Mutating a nanobody against a SnoaL-like polyketide cyclase

The starting design was a 117-residue nanobody (VHH), modelled with its three CDR loops spread over a helical patch and a neighbouring strand of a SnoaL-like polyketide cyclase from Streptomycetaceae. All structures here were predicted, and every effect on binding was judged computationally from the modelled interface, with nothing measured.

Target sequence: MAAQDAAGNGWSAVGYFYTALSTGDAGLMADAVDQDWTDVPSHPGLGTGVAGAEQLVGEIRSVFPDLTENITAVSRGGDRVHVSLLHCGTHSAEFAGVPATYKYVCFRGEETHTITHGLISTTEHWEDIDQFRKEVGA

Starting nanobody: EVQLVESGGGLVQTGGSLRLSCTASGSISIFWYMGWYRQVPGTQYELVAGILNNGVTLYEDSVKGRFTISRDNAKNTLYLQMNSLKPEDTGMYYCAGFTVKEKSYSWGQGTQVTVSS

Here is the predicted structure of the unmutated complex.
């Protein structure tokens, strides 16, 4: 039995996405995001599509080389997958206006992925920057 | 290649309970995600419940509070406890698992659940 239609609910894509981020295996983004993928919010230097998502892996891991994405809750509604998580890692470069502290920290995140044909087309994200700043003593 | 086999389906009255099992031919710890899906003939597959490798669960709204997904890694088995069954829960139920490392899905053949009024 072919599972592609049921898998179109996006769970494989979400699995590839967070595994890429937690391991640094940026090539997994080719299995996670579509060619029109956008990060929301974004920043001026970040591309779109698979190349943009691969770039994101490198960027965040330059800040947190030991990053793990620790999912704490998930839900799905329509074509969207909602993920609550804890971003954990050693703060090793400037982040949120704070120079590297080299402290191991965890801070909350909420992410919503729009699923188009089984792949992530948009990632909306929020990070608890106040928690991050508190955890690193800023 | 890990194979999945469902069991526990059957005919049950409205309000009744069933427990589905999905037994794997190997370790289920390889699955980043496992889930139960159902299909009524002529329709698309519907996700019923899922569980991540770290134990986080999710449920389709119509089954929340009535169904419980769980797993026993020692027995390489995924479960779906279905309580307060309704006729609209009728369908073929499939167990599925997804591994990131091998970039593959495993699916069972399904087990029929029929809820009579």
């Amino acid at each position: 039995m072919a599972a592609q239609d049921a898998a179109g609910n996006g769970w494989s894509a979400v699995g590839y996405f967070y595994t890429a981020l937690s391991t640094g295996d940026a090539g997994l983004m080719a299995d996670a995001v579509d060619q029109d993928w956008t990060d929301v919010p974004s920043h001026p230097g970040l591309g779109t599509g698979v190349a943009g998502a691969e770039q994101l892996v490198g960027e965040i891991r330059s800040v947190f080389p030991d990053l793990t994405e620790n999912i704490t809750a998930v839900s799905r509604g329509g074509d969207r997958v909602h993920v609550s998580l804890l971003h954990c890692g050693t703060h090793s470069a400037e982040f949120a206006g704070v120079p590297a502290t080299y402290k191991y920290v965890c801070f909350r995140g909420e992410e919503t992925h729009t699923i188009t044909h089984g792949l992530i087309s948009t990632t909306e994200h929020w990070e608890d920057i106040d928690q991050f700043r508190k955890e690193v003593g800023a | 290649e890990v194979q999945l086999v469902e069991s526990g389906g059957g005919l049950v009255q409205t309000g009744g309970s069933l427990r589905l099992s999905c037994t794997a031919s190997g370790s289920i710890s390889i699955f980043w995600y496992m889930g139960w899906y159902r299909q009524v003939p002529g329709t698309q597959y519907e996700l019923v419940a899922g569980i991540l490798n770290n134990g986080v669960t999710l449920y389709e709204d119509s089954v929340k509070g009535r169904f419980t997904i769980s797993r026993d890694n020692a027995k390489n088995t995924l479960y779906l406890q279905m309580n307060s069954l309704k006729p609209e829960d009728t369908g073929m139920y499939y167990c599925a698992g997804f591994t990131v490392k091998e970039k593959s899905y495993s699916w069972g053949q399904g087990t029929q659940v029929t809820v009579s009024s």

Numbering is sequential along each chain, not by an antibody scheme, and all mutations are in the binder. In CDR1, Trp32 lay against target Trp11, Val14, Gly15 and Ile71, and Tyr33 also touched Trp11. CDR2 followed the target strand, with Leu52 on Ile71, Asn54 hydrogen-bonded to the Ile71 backbone, Val56 on Thr72 and Ala73, and Leu58 on Val74 and the helical Trp11. In CDR3, Phe98, Val100 and Tyr105 covered target helices around Ser12 and Tyr16, while Lys103 formed a salt bridge with target Asp31. This was the first template, meaning the best design so far, from which each mutant was made and against which it was compared.

Y33R with L58I gave a much poorer predicted binder. Both original side chains had touched target Trp11, and the mutant could not be placed reliably. A charge beside the indole ring or a differently branched neighbour could have been responsible.

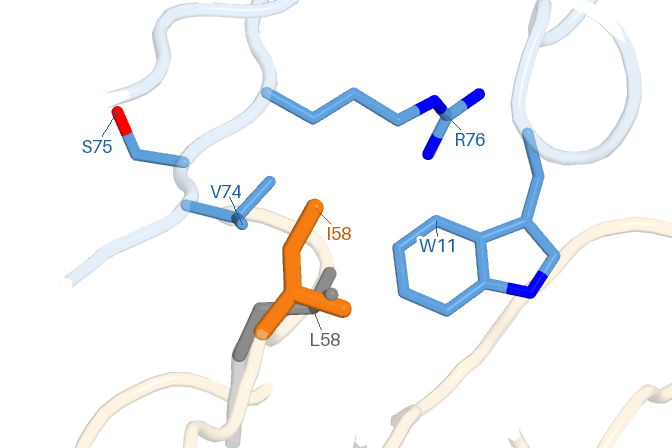
L58I is shown near target Trp11, Val74 and Arg76, with the old side chain gray, the new one orange and target residues blue. These views use one predicted model apiece and draw its polar contacts as dashes; the discussion ignores those that don't recur across predictions.

With V56R, predicted affinity fell sharply. Valine had rested on target Thr72 and Ala73, whereas the arginine mutant found no dependable pose. A long, charged side chain probably fitted badly so close to the strand.

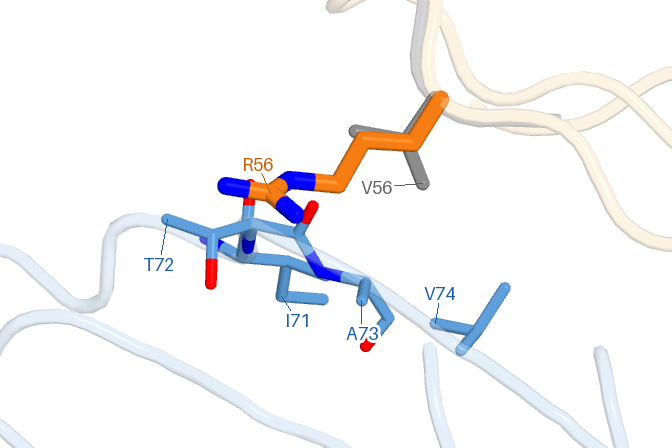
V56R, laid onto the template's pose, is shown with target Ile71, Thr72, Ala73 and Val74.

The predicted effect of N54Q with V56N was strongly negative. Gln54 kept the hydrogen bond to the target's Ile71 backbone, and Asn56 traded valine's packing for a bond to the Thr72 backbone. Binder Trp32 left Ile71, and binder Tyr105 lost its hydrogen bond to Ser12. The new polar contact apparently did not make up for these losses.

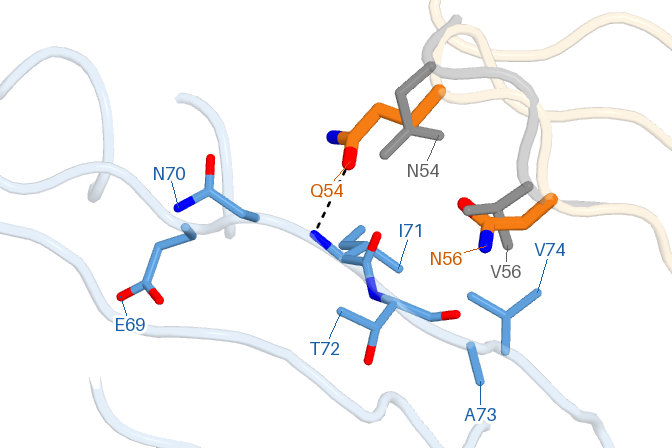
N54Q and V56N are shown with target Ile71, Thr72 and Ala73.

L58F with V100N was expected to hurt greatly. Val100 had sat among target Gly15, Tyr16, Thr19 and Leu28, and Leu58 against Trp11 and Val74. No trustworthy pose remained to show whether the polar amide or the bulkier ring mattered more.

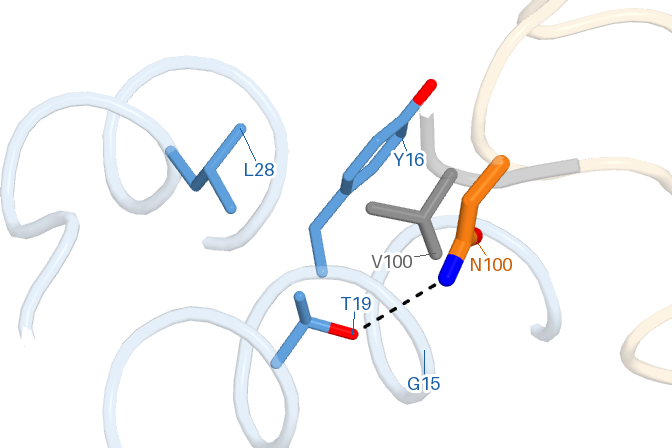
V100N is shown with target Gly15, Tyr16, Thr19 and Leu28.

F98Q alone lowered predicted affinity steeply. Phenylalanine had covered target Ser12 and Tyr16; glutamine stayed on Ser12 and bonded to its backbone, but left Tyr16. Binder Lys103 gained Leu28, while Trp32 lost Val14 and Ile71 and Val100 lost Gly15. The ring seemed both to cover Tyr16 and to help seat the other residues.

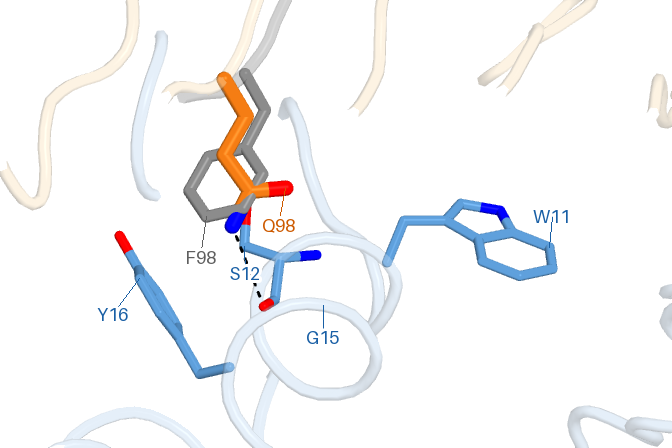
F98Q is shown with target Trp11, Ser12, Gly15 and Tyr16.

L52V made a far poorer predicted binder. Leucine had reached target Ile71, but valine, one carbon shorter, held no lasting contact, and binder Tyr105 again lost its bond to Ser12. Being hydrophobic was apparently not enough here without the length to reach the strand.

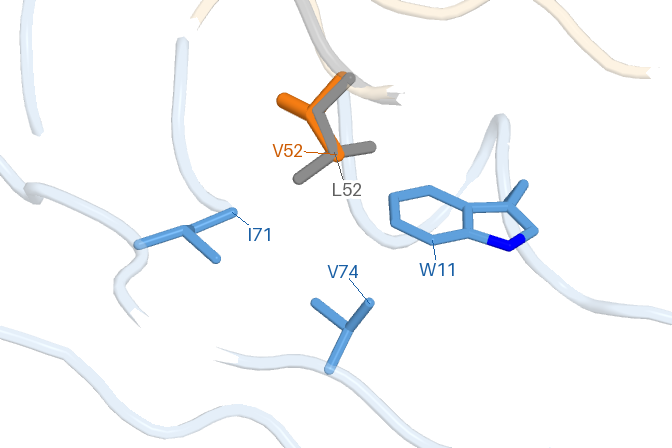
L52V is shown with target Trp11, Ile71 and Val74.

Y33F with Y105H raised predicted affinity, and this mutant became the template. Phe33 kept the contact with target Trp11, so the tyrosine hydroxyl appeared dispensable. His105 stayed on target Ala7 but gave up both the packing and the hydrogen bond at Ser12. These contacts did not explain the gain, and neither mutation could be credited alone.

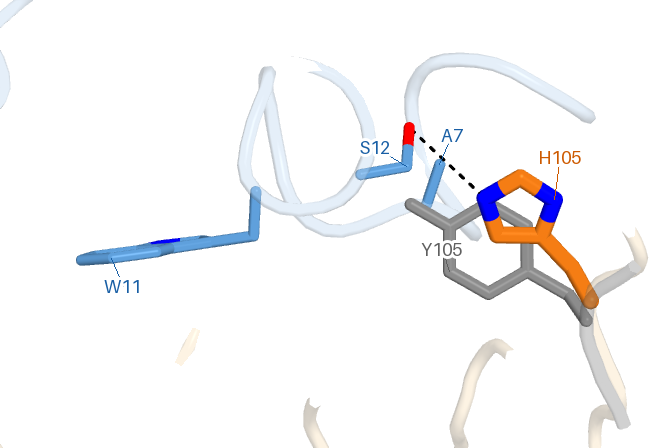
Y105H is shown with target Ala7, Trp11 and Ser12.

The predicted effect of V100L was negative. In this template, valine touched target Tyr16, Thr19 and Leu28. Leucine lay on Gly15 and Tyr16 and made a backbone hydrogen bond to Tyr16, but lost Thr19 and Leu28, while binder Trp32 slipped off Ile71. Compact valine probably matched this surface more closely.

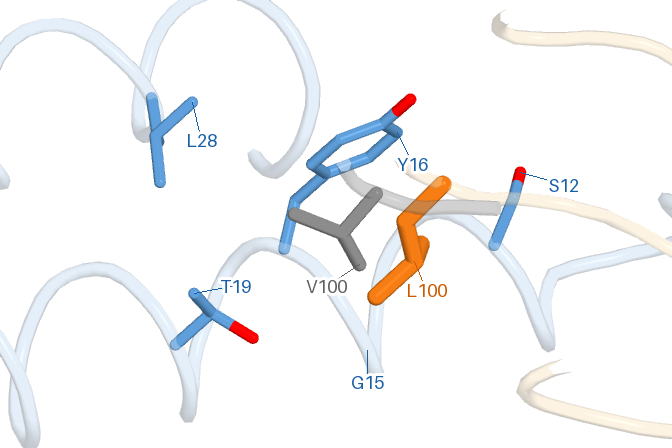
V100L is shown with target Gly15, Tyr16, Thr19 and Leu28.

L58D with T99S gave a better predicted binder, and both were carried forward. Asp58 gave up target Trp11, kept Val74 and formed a salt bridge with Arg76. Nearby, binder Leu47 gained Arg76, Leu52 gained Trp11 and Val56 gained Val74. Thr99 had only grazed target Tyr16, and Ser99 made no persistent contact. The charge pair was the likelier cause, though it was not tested separately.

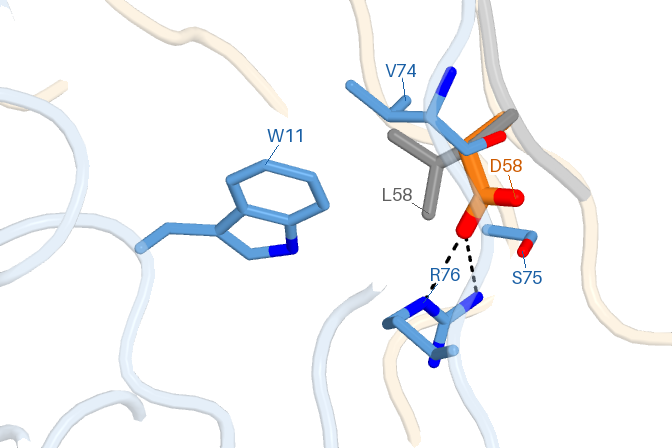
L58D is shown with target Trp11, Val74, Ser75 and Arg76.

With A96P and F98L, predicted affinity dropped a long way. Position 96 had no stable target contact before or after. Leu98 kept target Ser12 but lost Tyr16, despite new contacts from binder Tyr45 to Ala6 and His105 to Ser12. As with glutamine, removing the ring uncovered Tyr16, although proline may also have strained the base of CDR3.

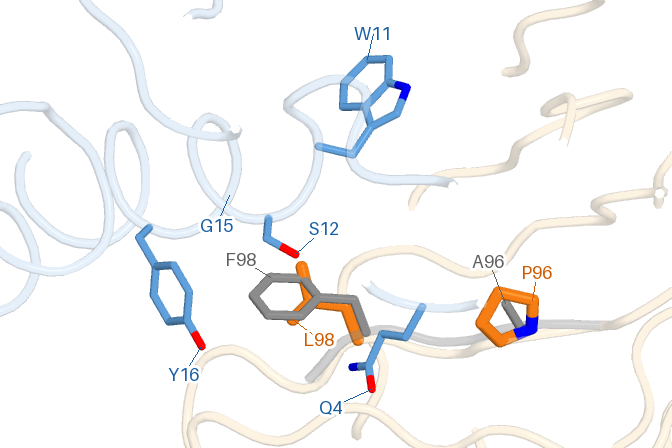
A96P and F98L are shown with target Trp11, Ser12 and Tyr16.

W32D with F33Q had a large negative predicted effect. Asp32 kept none of tryptophan's contacts with target Trp11, Val14, Gly15 and Ile71. Gln33 still lay on Trp11 and added hydrogen bonds to it, and binder Leu47 also reached Trp11, but Val56 lost Val74. Polar bonds seemed a poor substitute for aromatic cover on this largely nonpolar patch.

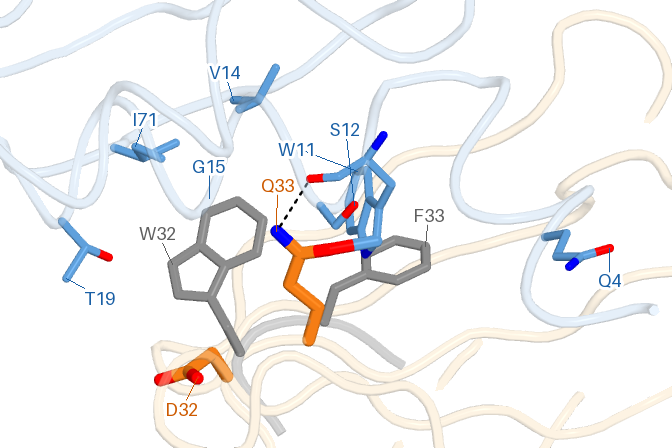
W32D and F33Q are shown with target Trp11, Val14, Gly15 and Ile71.

H105W was expected to help, and it entered the template. Histidine had by then been resting on target Gln4, whereas tryptophan lay across Ala7 and Ser12. Those small side chains plausibly left room for a broad ring against the helical surface, with no hydrogen bond to Ser12 required.

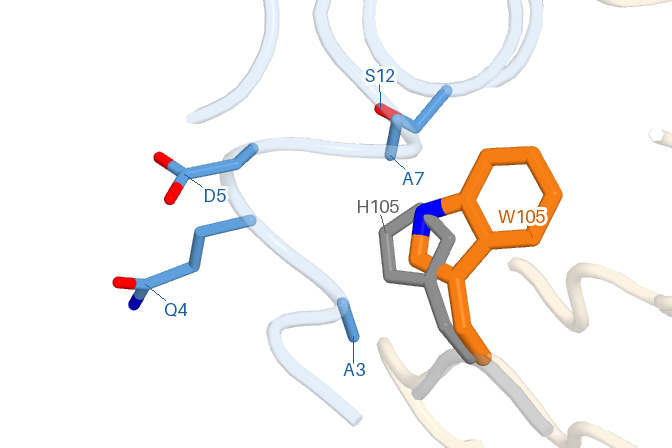
H105W is shown with target Gln4, Ala7 and Ser12.

V56T with K103W produced a much poorer predicted binder. Val56 had covered target Thr72, Ala73 and Val74, and Lys103 had lain on Tyr16 while pairing with Asp31. The mutant had no reliable placement. It both put a hydroxyl into the strand contact and removed the charge facing Asp31, and either could have been costly.

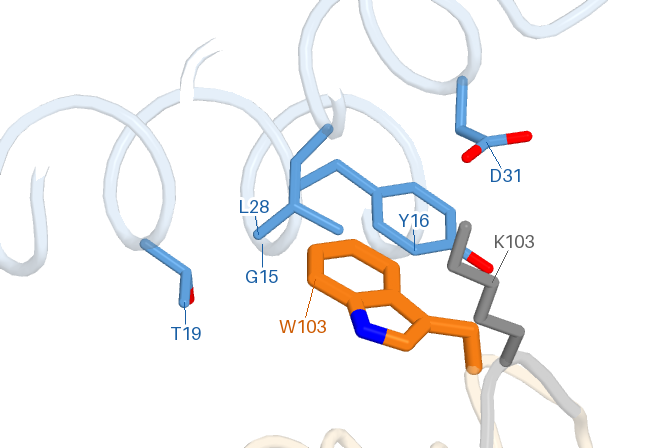
K103W, laid onto the template's pose, is shown with target Tyr16, Leu28 and Asp31.

Predicted affinity fell heavily with F33L and F98N. Leu33 still touched target Trp11, but Asn98 kept only Ser12, losing Tyr16. Binder Trp32 lost Ile71 and Asp58 no longer packed against Arg76, while Leu47, Val100 and Lys103 gained packing on target Trp11, Leu28 and Asp31, respectively. The result fitted a need for the ring at 98, but left leucine's own effect unresolved.

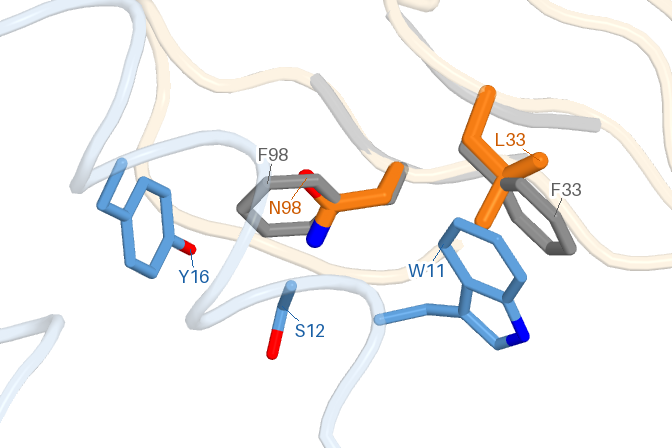
F33L and F98N are shown with target Trp11, Ser12 and Tyr16.

L52S with N54G was strongly negative in its predicted effect. Leu52 had bridged target Trp11 and Ile71, and Asn54 had bonded to the Ile71 backbone. The mutant settled into no convincing pose, probably because the trimmed side chains left CDR2 little hold on that end of the strand.

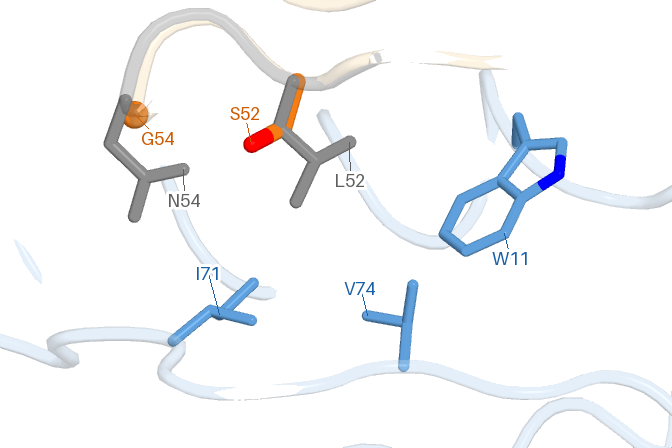
L52S and N54G, laid onto the template's pose, are shown with target Trp11, Ile71 and Val74.

The best design overall was the template that followed H105W, which differed from the start by Y33F, L58D, T99S and Y105W. It was a far better predicted binder than the start, with a confidently modelled interface. Its framework also took part, with Tyr37 hydrogen-bonded to target Asn9, Tyr45 on Met1 and Ala6, Leu47 on Arg76, and Trp107 on Ala3 and Ala6.

Final nanobody: EVQLVESGGGLVQTGGSLRLSCTASGSISIFWFMGWYRQVPGTQYELVAGILNNGVTDYEDSVKGRFTISRDNAKNTLYLQMNSLKPEDTGMYYCAGFSVKEKSWSWGQGTQVTVSS

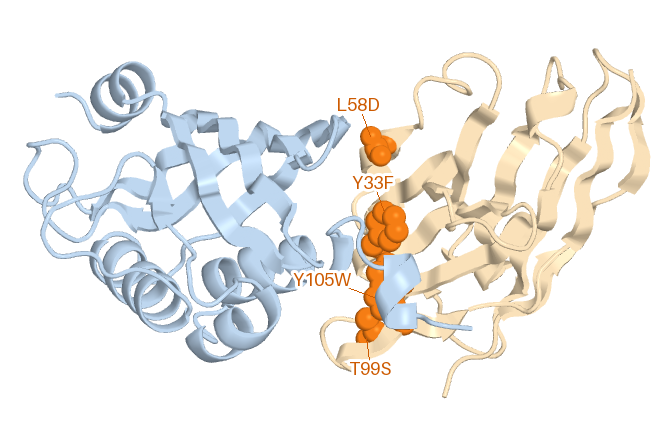
The final complex is shown with the target pale blue, the binder pale orange and side chains that differ from the start as orange spheres.

The predictions favored aromatic cover of the target's helices: binder Trp32 and Phe33 around Trp11, Phe98 on Ser12 and Tyr16, and Trp105 on Ala7 and Ser12. They favored well-fitted aliphatic residues beside these, with Leu52 long enough to reach target Ile71, and compact valines at 56 on the strand and at 100 by Thr19. Polar residues appeared to suit places with a specific partner: binder Asn54 at the Ile71 backbone, Asp58 at Arg76 and Lys103 at Asp31. Support for those pairs, and for positions 32 and 33, came only from combined mutations. The predictions argued against removing the ring at 98, shortening 52, enlarging 100, putting a charged or polar residue at 56, and trading nonpolar packing for extra hydrogen bonds.